Designing a nanobody against SdhE

The target is the bacterial FAD assembly factor SdhE.

Target sequence: MNDLETDARRTLWRSRRGLLELDLLLPPFTRARYQLLDAAERAAYRALLEREDTEIWSWLQHRTTPDAPELLSIVEAILRFNTCAAQHAELN

Starting nanobody, numbered sequentially rather than by an antibody scheme: QVQLVETGGGLVQAGGSLRLSCVASGGTSSINAVGWFRQAPGKERDFVAGILIRLGIIYYQDSVKGRFTISRDNAKNTVYLQMNSLKPEDTAVYYCKAGVRDGKSPDDSFDVWGRGTLVTVSS

This is the structural model for those sequences.
Amino acid sequence: MNDLETDARRTLWRSRRGLLELDLLLPPFTRARYQLLDAAERAAYRALLEREDTEIWSWLQHRTTPDAPELLSIVEAILRFNTCAAQHAELN
Amino acid sequence: QVQLVETGGGLVQAGGSLRLSCVASGGTSSINAVGWFRQAPGKERDFVAGILIRLGIIYYQDSVKGRFTISRDNAKNTVYLQMNSLKPEDTAVYYCKAGVRDGKSPDDSFDVWGRGTLVTVSS
């Protein structure tokens, strides 16, 4: 398993929050898109996963805006993935 | 306190249809998501279908896509699972789950489960 694959598996594990709304949105995005992101985008996503669940959820609902443009870009990518691929069923 | 009650389970012949209801009460404005899960004997609880309430995004497990439909009725605080073209392998206890955020504290987010309703599909 190469370094990117190891990083992707760890990141997938971290994307499972145990909260239904986040577990619908985050793990399917991580599984499908994370390894296709460039290094800066992957770092931004990992930084997003370090934030509190309520903060992440607030961004995903467009109730608040992330404090950095790279975080906003990733939030939009998560939402774009989920609206285009609504038939994803990867919970846990 | 959010509470969920599933109804609509029962015995049905293969090829038949059944509609499950997940009725929510208590603090329902704090529900962000509802999902249906099922547990067959000796198996782990598996995701079936889900809906993000405010975003309106709907998810289905591949094995039920095209046969099952999740929907909701806001006036009744109810989420439905319409199950068509039922197969014996759909036999399971079906649970609804709600993602609840109370909004008072970052750590007060949690999920709530219903008690489950049994669906038996005979050949």

Every structure and binding effect described here is computed, and none has been measured.

1. In the starting binder, Leu52 rests against target Glu21, Leu24 and Leu25, while Arg101 touches target Leu19 and forms a salt bridge with Glu21. Is Leu52→Ala + Arg101→Met harmful or helpful? Result: Harmful, by prediction, so the start remains the working design. Met101 lies across several target residues, including Trp57, but Ala52 only grazes the two leucines. Either the lost hydrophobic bulk or the lost salt bridge could be responsible.

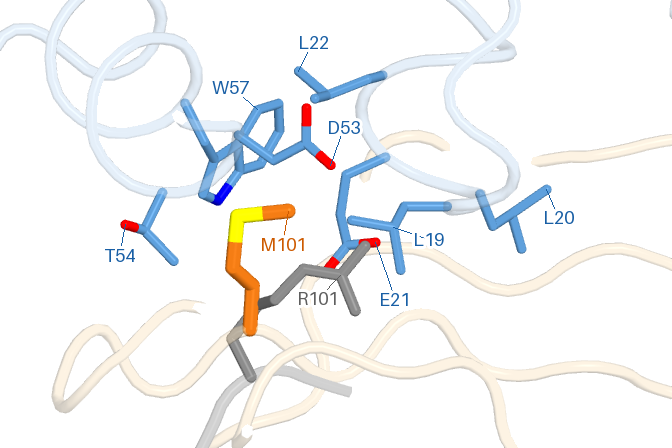
Arg101→Met near target Leu19, Glu21 and Trp57, with the old side chain gray, the new one orange and target residues blue. The close-ups each come from a single predicted structure, whose polar contacts are dashed; some don't hold up in repeat predictions, and the text doesn't count them.

2. Binder Arg54 hydrogen-bonds to target Gln61. Binder Asp111 sits against target Leu19 and Leu20, bonding to the latter's backbone. Is Arg54→Tyr + Asp111→Leu a gain, a loss or a wash? Result: A predicted loss. Tyr54 bonds to the Gln61 backbone, but Leu111 hardly reaches the target. Leucine's side chain cannot form hydrogen bonds, which may explain the cost, though neither change is tested alone.

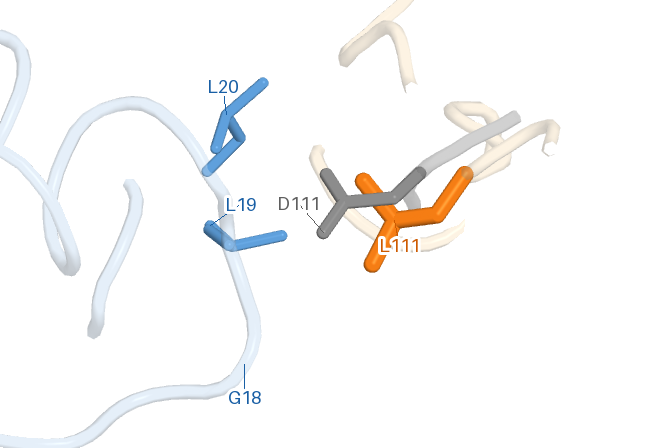
Asp111→Leu beside target Gly18, Leu19 and Leu20.

3. Binder Ile51 just brushes target Leu24, and binder Arg101 pairs with target Glu21. Would Ile51→Val + Arg101→Ser hurt binding? Result: No, no real effect is predicted, and the working design stays. Val51 is just as peripheral, and Ser101 gives up the salt bridge. That bridge seems dispensable, which casts suspicion on shrinking Leu52 in the first candidate.

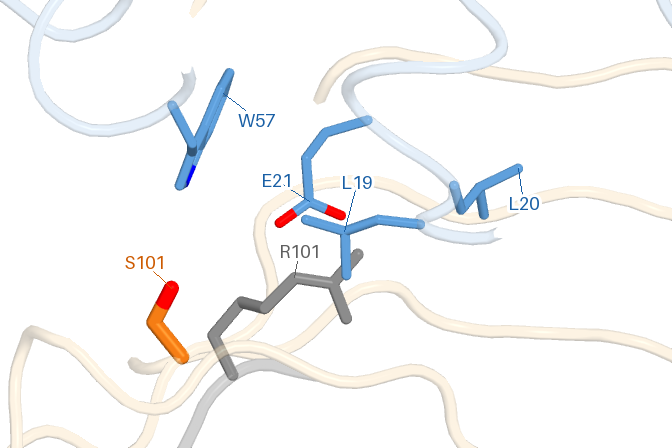
Arg101→Ser with target Leu19, Glu21 and Trp57.

4. Binder Gly99 makes only glancing contact with target Leu20 and Glu21. Does the Gly99→Asn candidate bind less or more avidly than the working design? Result: Far less avidly, the prediction says. No reliable binding arrangement emerges. Glycine has no side chain and permits unusual backbone angles, so asparagine may crowd the site or distort the CDR3 loop.

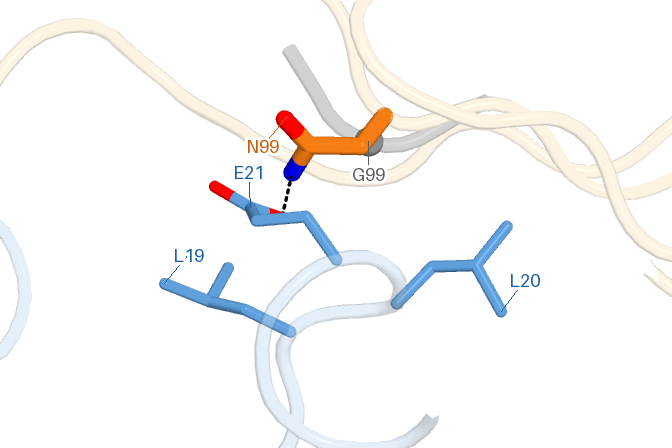
Gly99→Asn near target Leu19, Leu20 and Glu21.

5. Binder Leu55 leans on target Trp57. Should we worry about Leu55→Asp? Result: Yes, binding is predicted to worsen greatly. Asp55 finds no lasting partner and the binder shifts, separating its Asn32 from target Trp57 and breaking its Arg54 bond to target Gln61. A short, charged side chain probably suits this oily patch poorly.

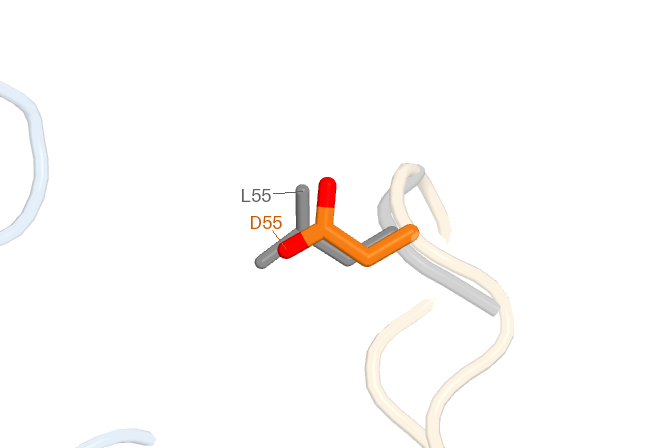
Leu55→Asp, with the old binder laid onto the new pose and no target residue near enough to draw.

6. Binder Asp111 bonds to the backbone of target Leu20 and lies near target Glu21, another negative charge. Does Asp111→Asn harm or help? Result: It helps, by prediction, and this becomes the working design. Asn111 bonds to the backbones of both target Gly18 and Leu20. The amide likely relieves repulsion while offering hydrogen bonds that leucine could not.

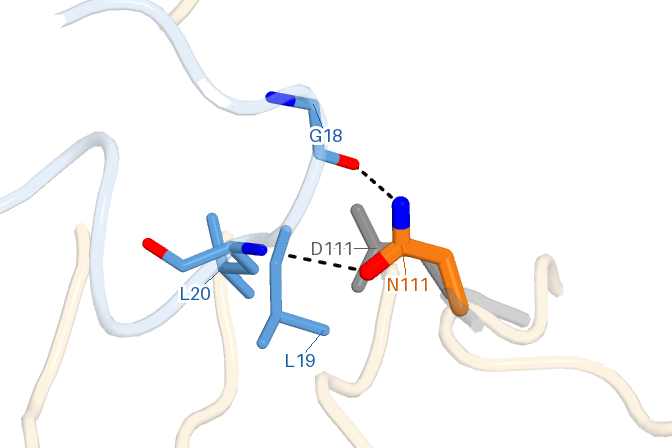
Asp111→Asn beside target Gly18, Leu19 and Leu20.

7. Binder Asn32 hydrogen-bonds to target Glu21 and Trp57, while binder Gly99 skims target Leu20 and Glu21. A quick check on Asn32→Ile + Gly99→His: gain, loss or wash? Result: A large predicted loss. The binder cannot be placed with confidence. Replacing Gly99 was damaging by itself earlier, so histidine may be enough to explain this, leaving the effect of Ile32 unknown.

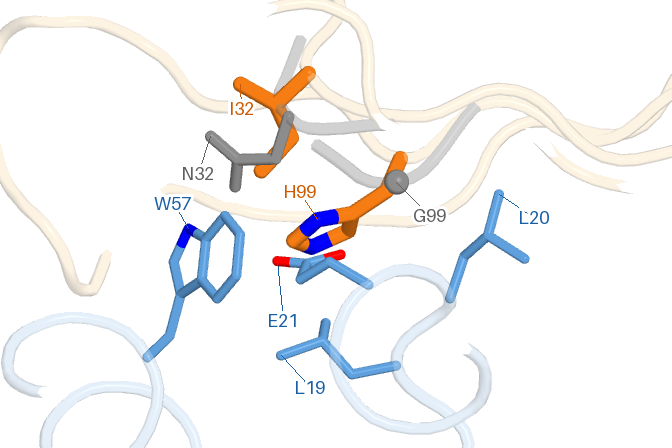
Asn32→Ile + Gly99→His near target Leu20, Glu21 and Trp57.

8. Binder Ala33 nestles against target Leu20 and Glu21. Would Ala33→Asn hurt how the binder sticks? Result: Yes, it is predicted to hurt badly. There is no trustworthy pose to inspect, but a space that suits a methyl group plausibly cannot take a larger, polar amide.

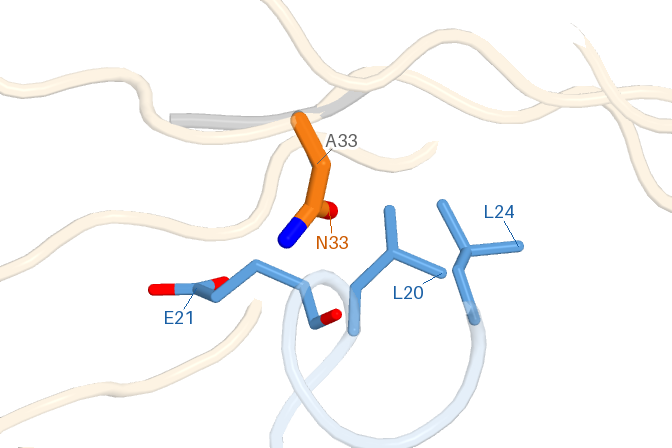
Ala33→Asn laid onto the earlier design's pose, with target Leu20, Glu21 and Leu24.

9. In the working design, Leu55 now only grazes target Leu60, Gln61 and Leu79. Does Leu55→Tyr make it bind less or more avidly? Result: More avidly, as modelled, and the change is carried forward. Tyr55 bonds to the Leu60 backbone and lies against Leu79. Elsewhere, binder Tyr59, Pro106 and Asp107 gain contacts with target Pro28, Arg63 and Thr54, respectively. Tyrosine seems to supply the nonpolar surface aspartate lacked, plus a hydroxyl with enough reach to bond.

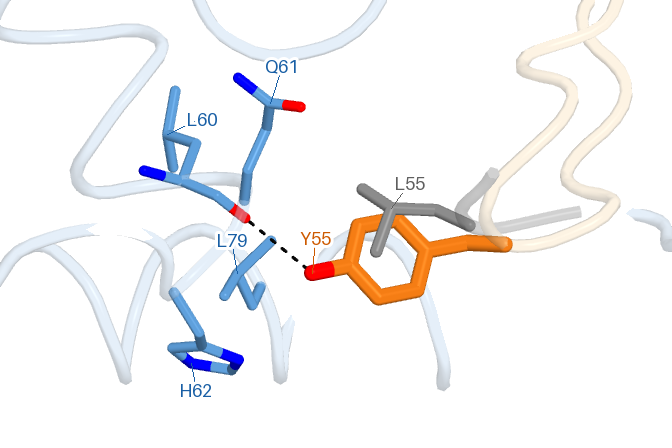
Leu55→Tyr among target Leu60, Gln61 and Leu79.

10. Binder Lys97 presses against target Leu20, and binder Phe110 lightly touches target Leu19. Is Lys97→Trp + Phe110→Tyr cause for concern? Result: Yes, predicted binding falls sharply. No dependable complex forms in the prediction. A rigid tryptophan may not fit where flexible lysine does, but the two changes cannot be separated.

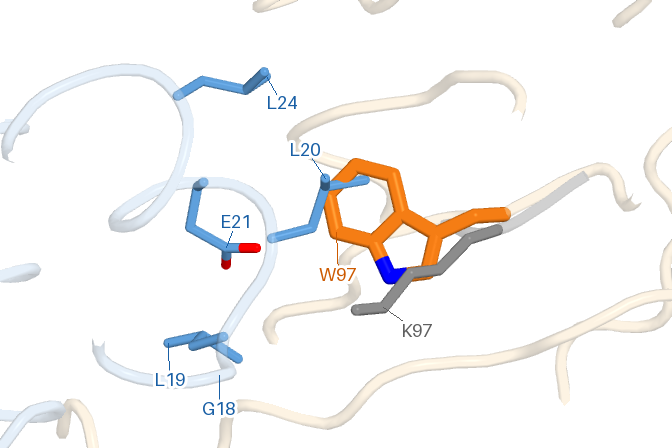
Lys97→Trp laid onto the earlier design's pose, near target Leu19, Leu20 and Glu21.

11. Binder Ala98 scarcely meets target Leu20. Is Ala98→Ile harmful or helpful? Result: Neither, according to the prediction, so alanine stays. Ile98 remains marginal, while binder Asn111 trades its bond to target Gly18 for contact with Leu19. The added bulk presumably finds little target surface to cover.

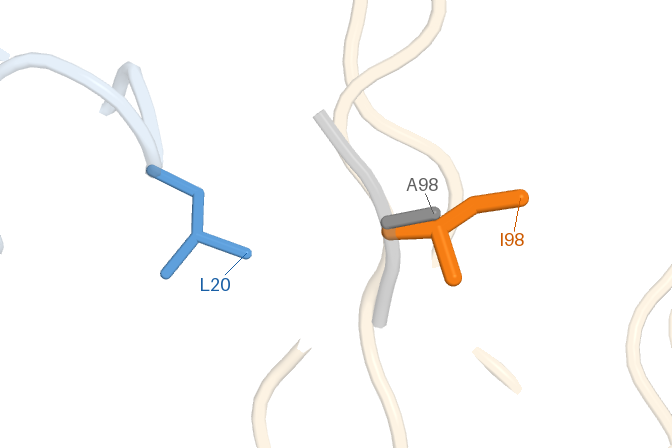
Ala98→Ile beside target Leu20.

12. Binder Tyr59 touches target Leu24 and Pro28, bonding to the Leu24 backbone and to target Asn82. Binder Asp107 touches target Thr54 and Ser58 and forms a salt bridge with Arg63. Gain, loss or wash for Tyr59→Phe + Asp107→Asn? Result: A heavy loss in computed binding. Phe59 keeps only its nonpolar contact with Leu24, and Asn107 keeps only Thr54. Removing the hydroxyl, the charge or both could account for it.

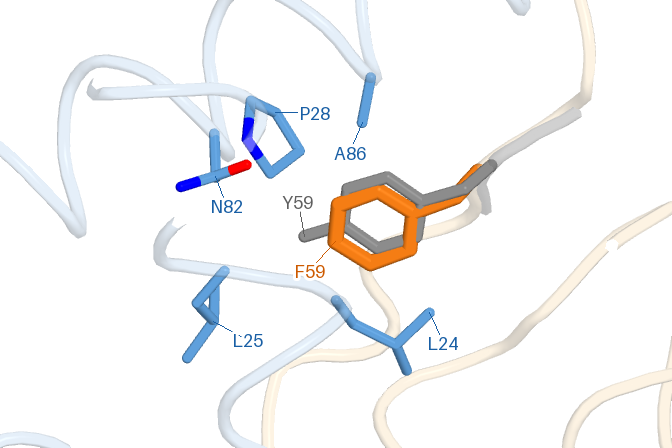
Tyr59→Phe with target Leu24, Pro28 and Asn82.

13. Binder Ser109 hydrogen-bonds to target Glu21. Would Ser109→Glu weaken the hold? Result: Yes, it is expected to weaken it greatly. Glu109 reaches target Trp57 but puts a negative charge beside Glu21. The binder moves, and its Asp107 loses the salt bridge to target Arg63. Swapping a hydrogen bond for repulsion is the likely cause.

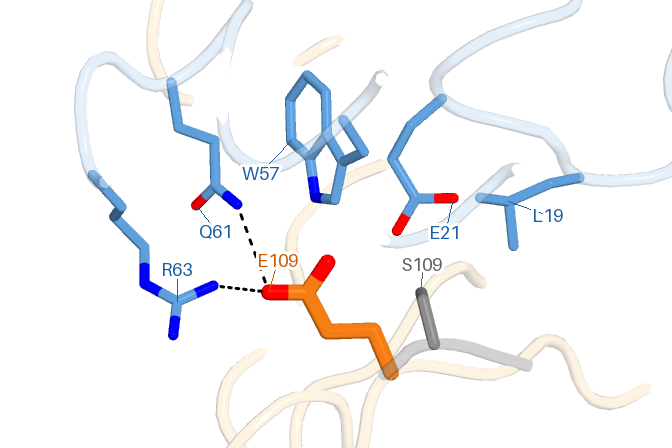
Ser109→Glu near target Glu21, Trp57 and Arg63.

14. Binder Leu52 lies against target Glu21 and Leu25, and binder Ser109 bonds to that same glutamate. Is binding less or more avid with Leu52→Ser + Ser109→Arg? Result: Much less avid, by prediction, with no convincing pose. Arginine might complement Glu21 in charge yet be too large, and serine strips hydrophobic bulk from position 52. Either could be at fault.

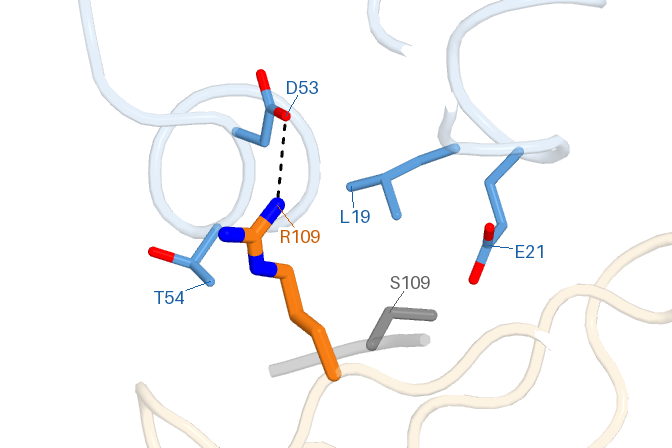
Ser109→Arg near target Glu21, Asp53 and Thr54.

15. Binder Asp108 has only faint contact with target Thr54. Should Asp108→Gly worry us? Result: No, it seems to leave predicted binding alone, and it is not adopted. Gly108 has the same faint contact, suggesting that this side chain contributes little here.

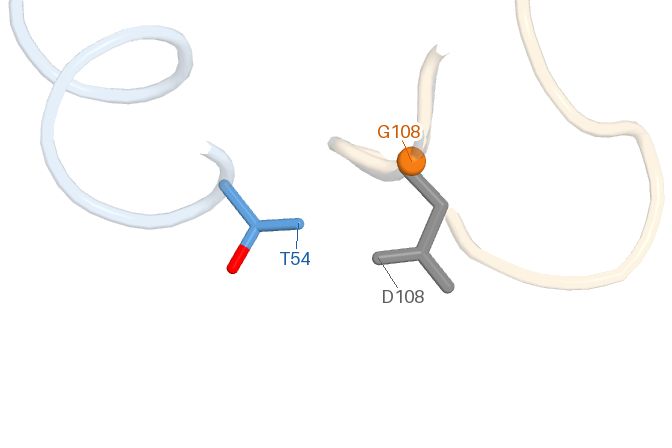
Asp108→Gly beside target Thr54.

16. Binder Tyr59 bonds to the target's Leu24 backbone and Asn82, whereas binder Ser105 has no stable target contact. Does Tyr59→His + Ser105→Asn harm or help? Result: It helps in the model, and both changes enter the working design. His59 keeps both bonds, still touches target Leu24 and Pro28, and adds Ala86, while Asn105 remains unengaged. A polar ring, able to bond where phenylalanine cannot, is the likelier contributor, although no candidate isolates it.

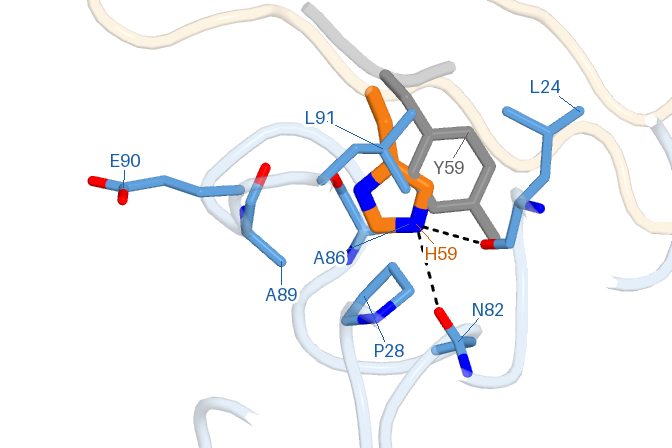
Tyr59→His with target Leu24, Pro28, Asn82 and Ala86.

17. Binder Ile57 rests on target Asn82 and Thr83. Is Ile57→His a gain, a loss or a wash? Result: A large modelled loss. His57 retains only Asn82, and binder Arg54 and Tyr55 lose their bonds to the backbones of target Gln61 and Leu60. The flat, polar ring may fit poorly enough to unsettle its CDR2 neighbors.

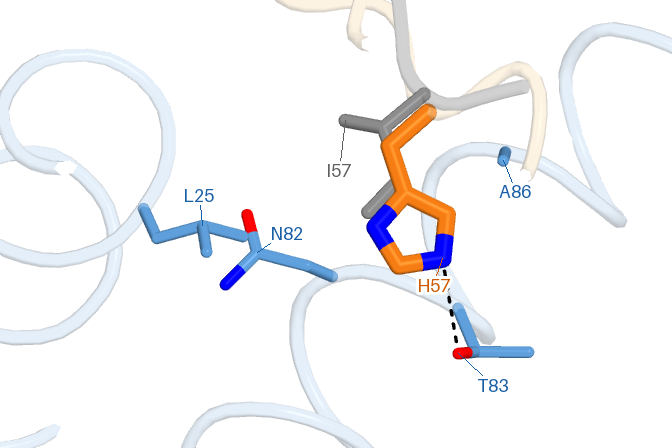
Ile57→His near target Leu25, Asn82 and Thr83.

18. Binder Gly50 just skims target Leu24, and binder Asp108 now sits against target Thr54. Would Gly50→Leu + Asp108→Asn hurt binding? Result: Yes, severely, the prediction says, and the binder finds no credible placement. Since position 108 tolerated glycine earlier, crowding by Leu50 is the more plausible explanation, though unproven.

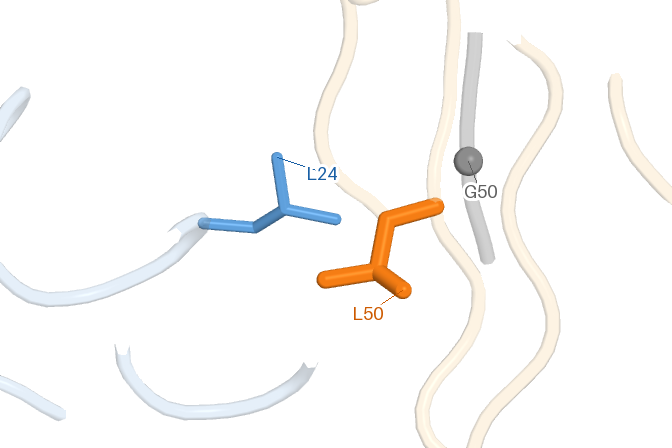
Gly50→Leu beside target Leu24.

19. Binder Arg54 lies along target Gln61, bonding to its backbone and side chain. Does the Arg54→Leu candidate bind less or more avidly? Result: About equally avidly, as computed, so arginine stays. Leu54 keeps the contact without the bonds, which suggests that they add little net benefit.

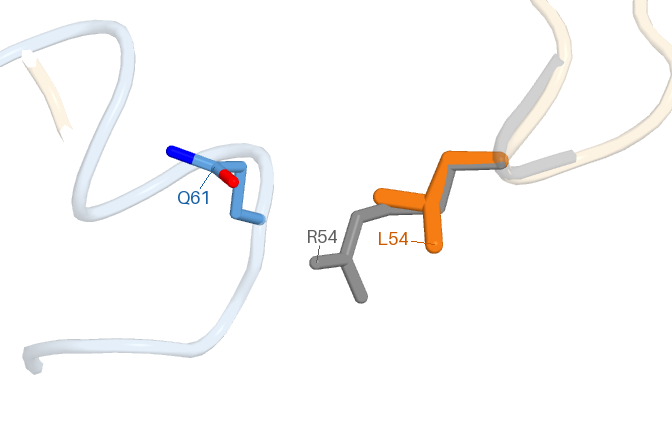
Arg54→Leu beside target Gln61.

The best design overall carries Leu55→Tyr + Tyr59→His + Ser105→Asn + Asp111→Asn. It is predicted to bind far better than the start, with a confidently modelled interface.

Final sequence: QVQLVETGGGLVQAGGSLRLSCVASGGTSSINAVGWFRQAPGKERDFVAGILIRYGIIHYQDSVKGRFTISRDNAKNTVYLQMNSLKPEDTAVYYCKAGVRDGKNPDDSFNVWGRGTLVTVSS

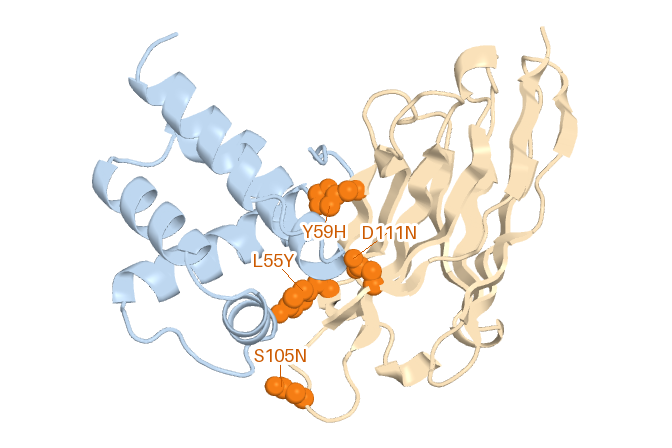
The whole final complex, with the target pale blue, the binder pale orange and side chains that differ from the start as orange spheres.

What, then, does SdhE want from a binder? The predictions favor nonpolar cover for target Leu20, Leu24 and Leu25, supplied by binder Ala33, Phe37, Phe47, Leu52 and probably the stalk of Lys97. Around target Glu21 they favor small, neutral hydrogen-bonding groups: binder Asn32 and Ser109 meet the glutamate, and Asn111 meets the nearby backbone.

Along the binder's CDR2, they favor tyrosine at 55 to reach target Leu60 and Leu79, isoleucine at 57 against target Asn82 and Thr83, and a hydrogen-bonding ring at 59. The salt bridge from binder Asp107 to target Arg63 may be worth keeping, whereas the binder's charges at 54, 101 and 108 look optional.

The predictions argue against acidic side chains at binder positions 55, 109 and 111, and against enlarging Ala33 or Gly99. Less firmly, because the evidence comes from paired changes, they also discourage shrinking Leu52 or adding bulk at Gly50 and Lys97.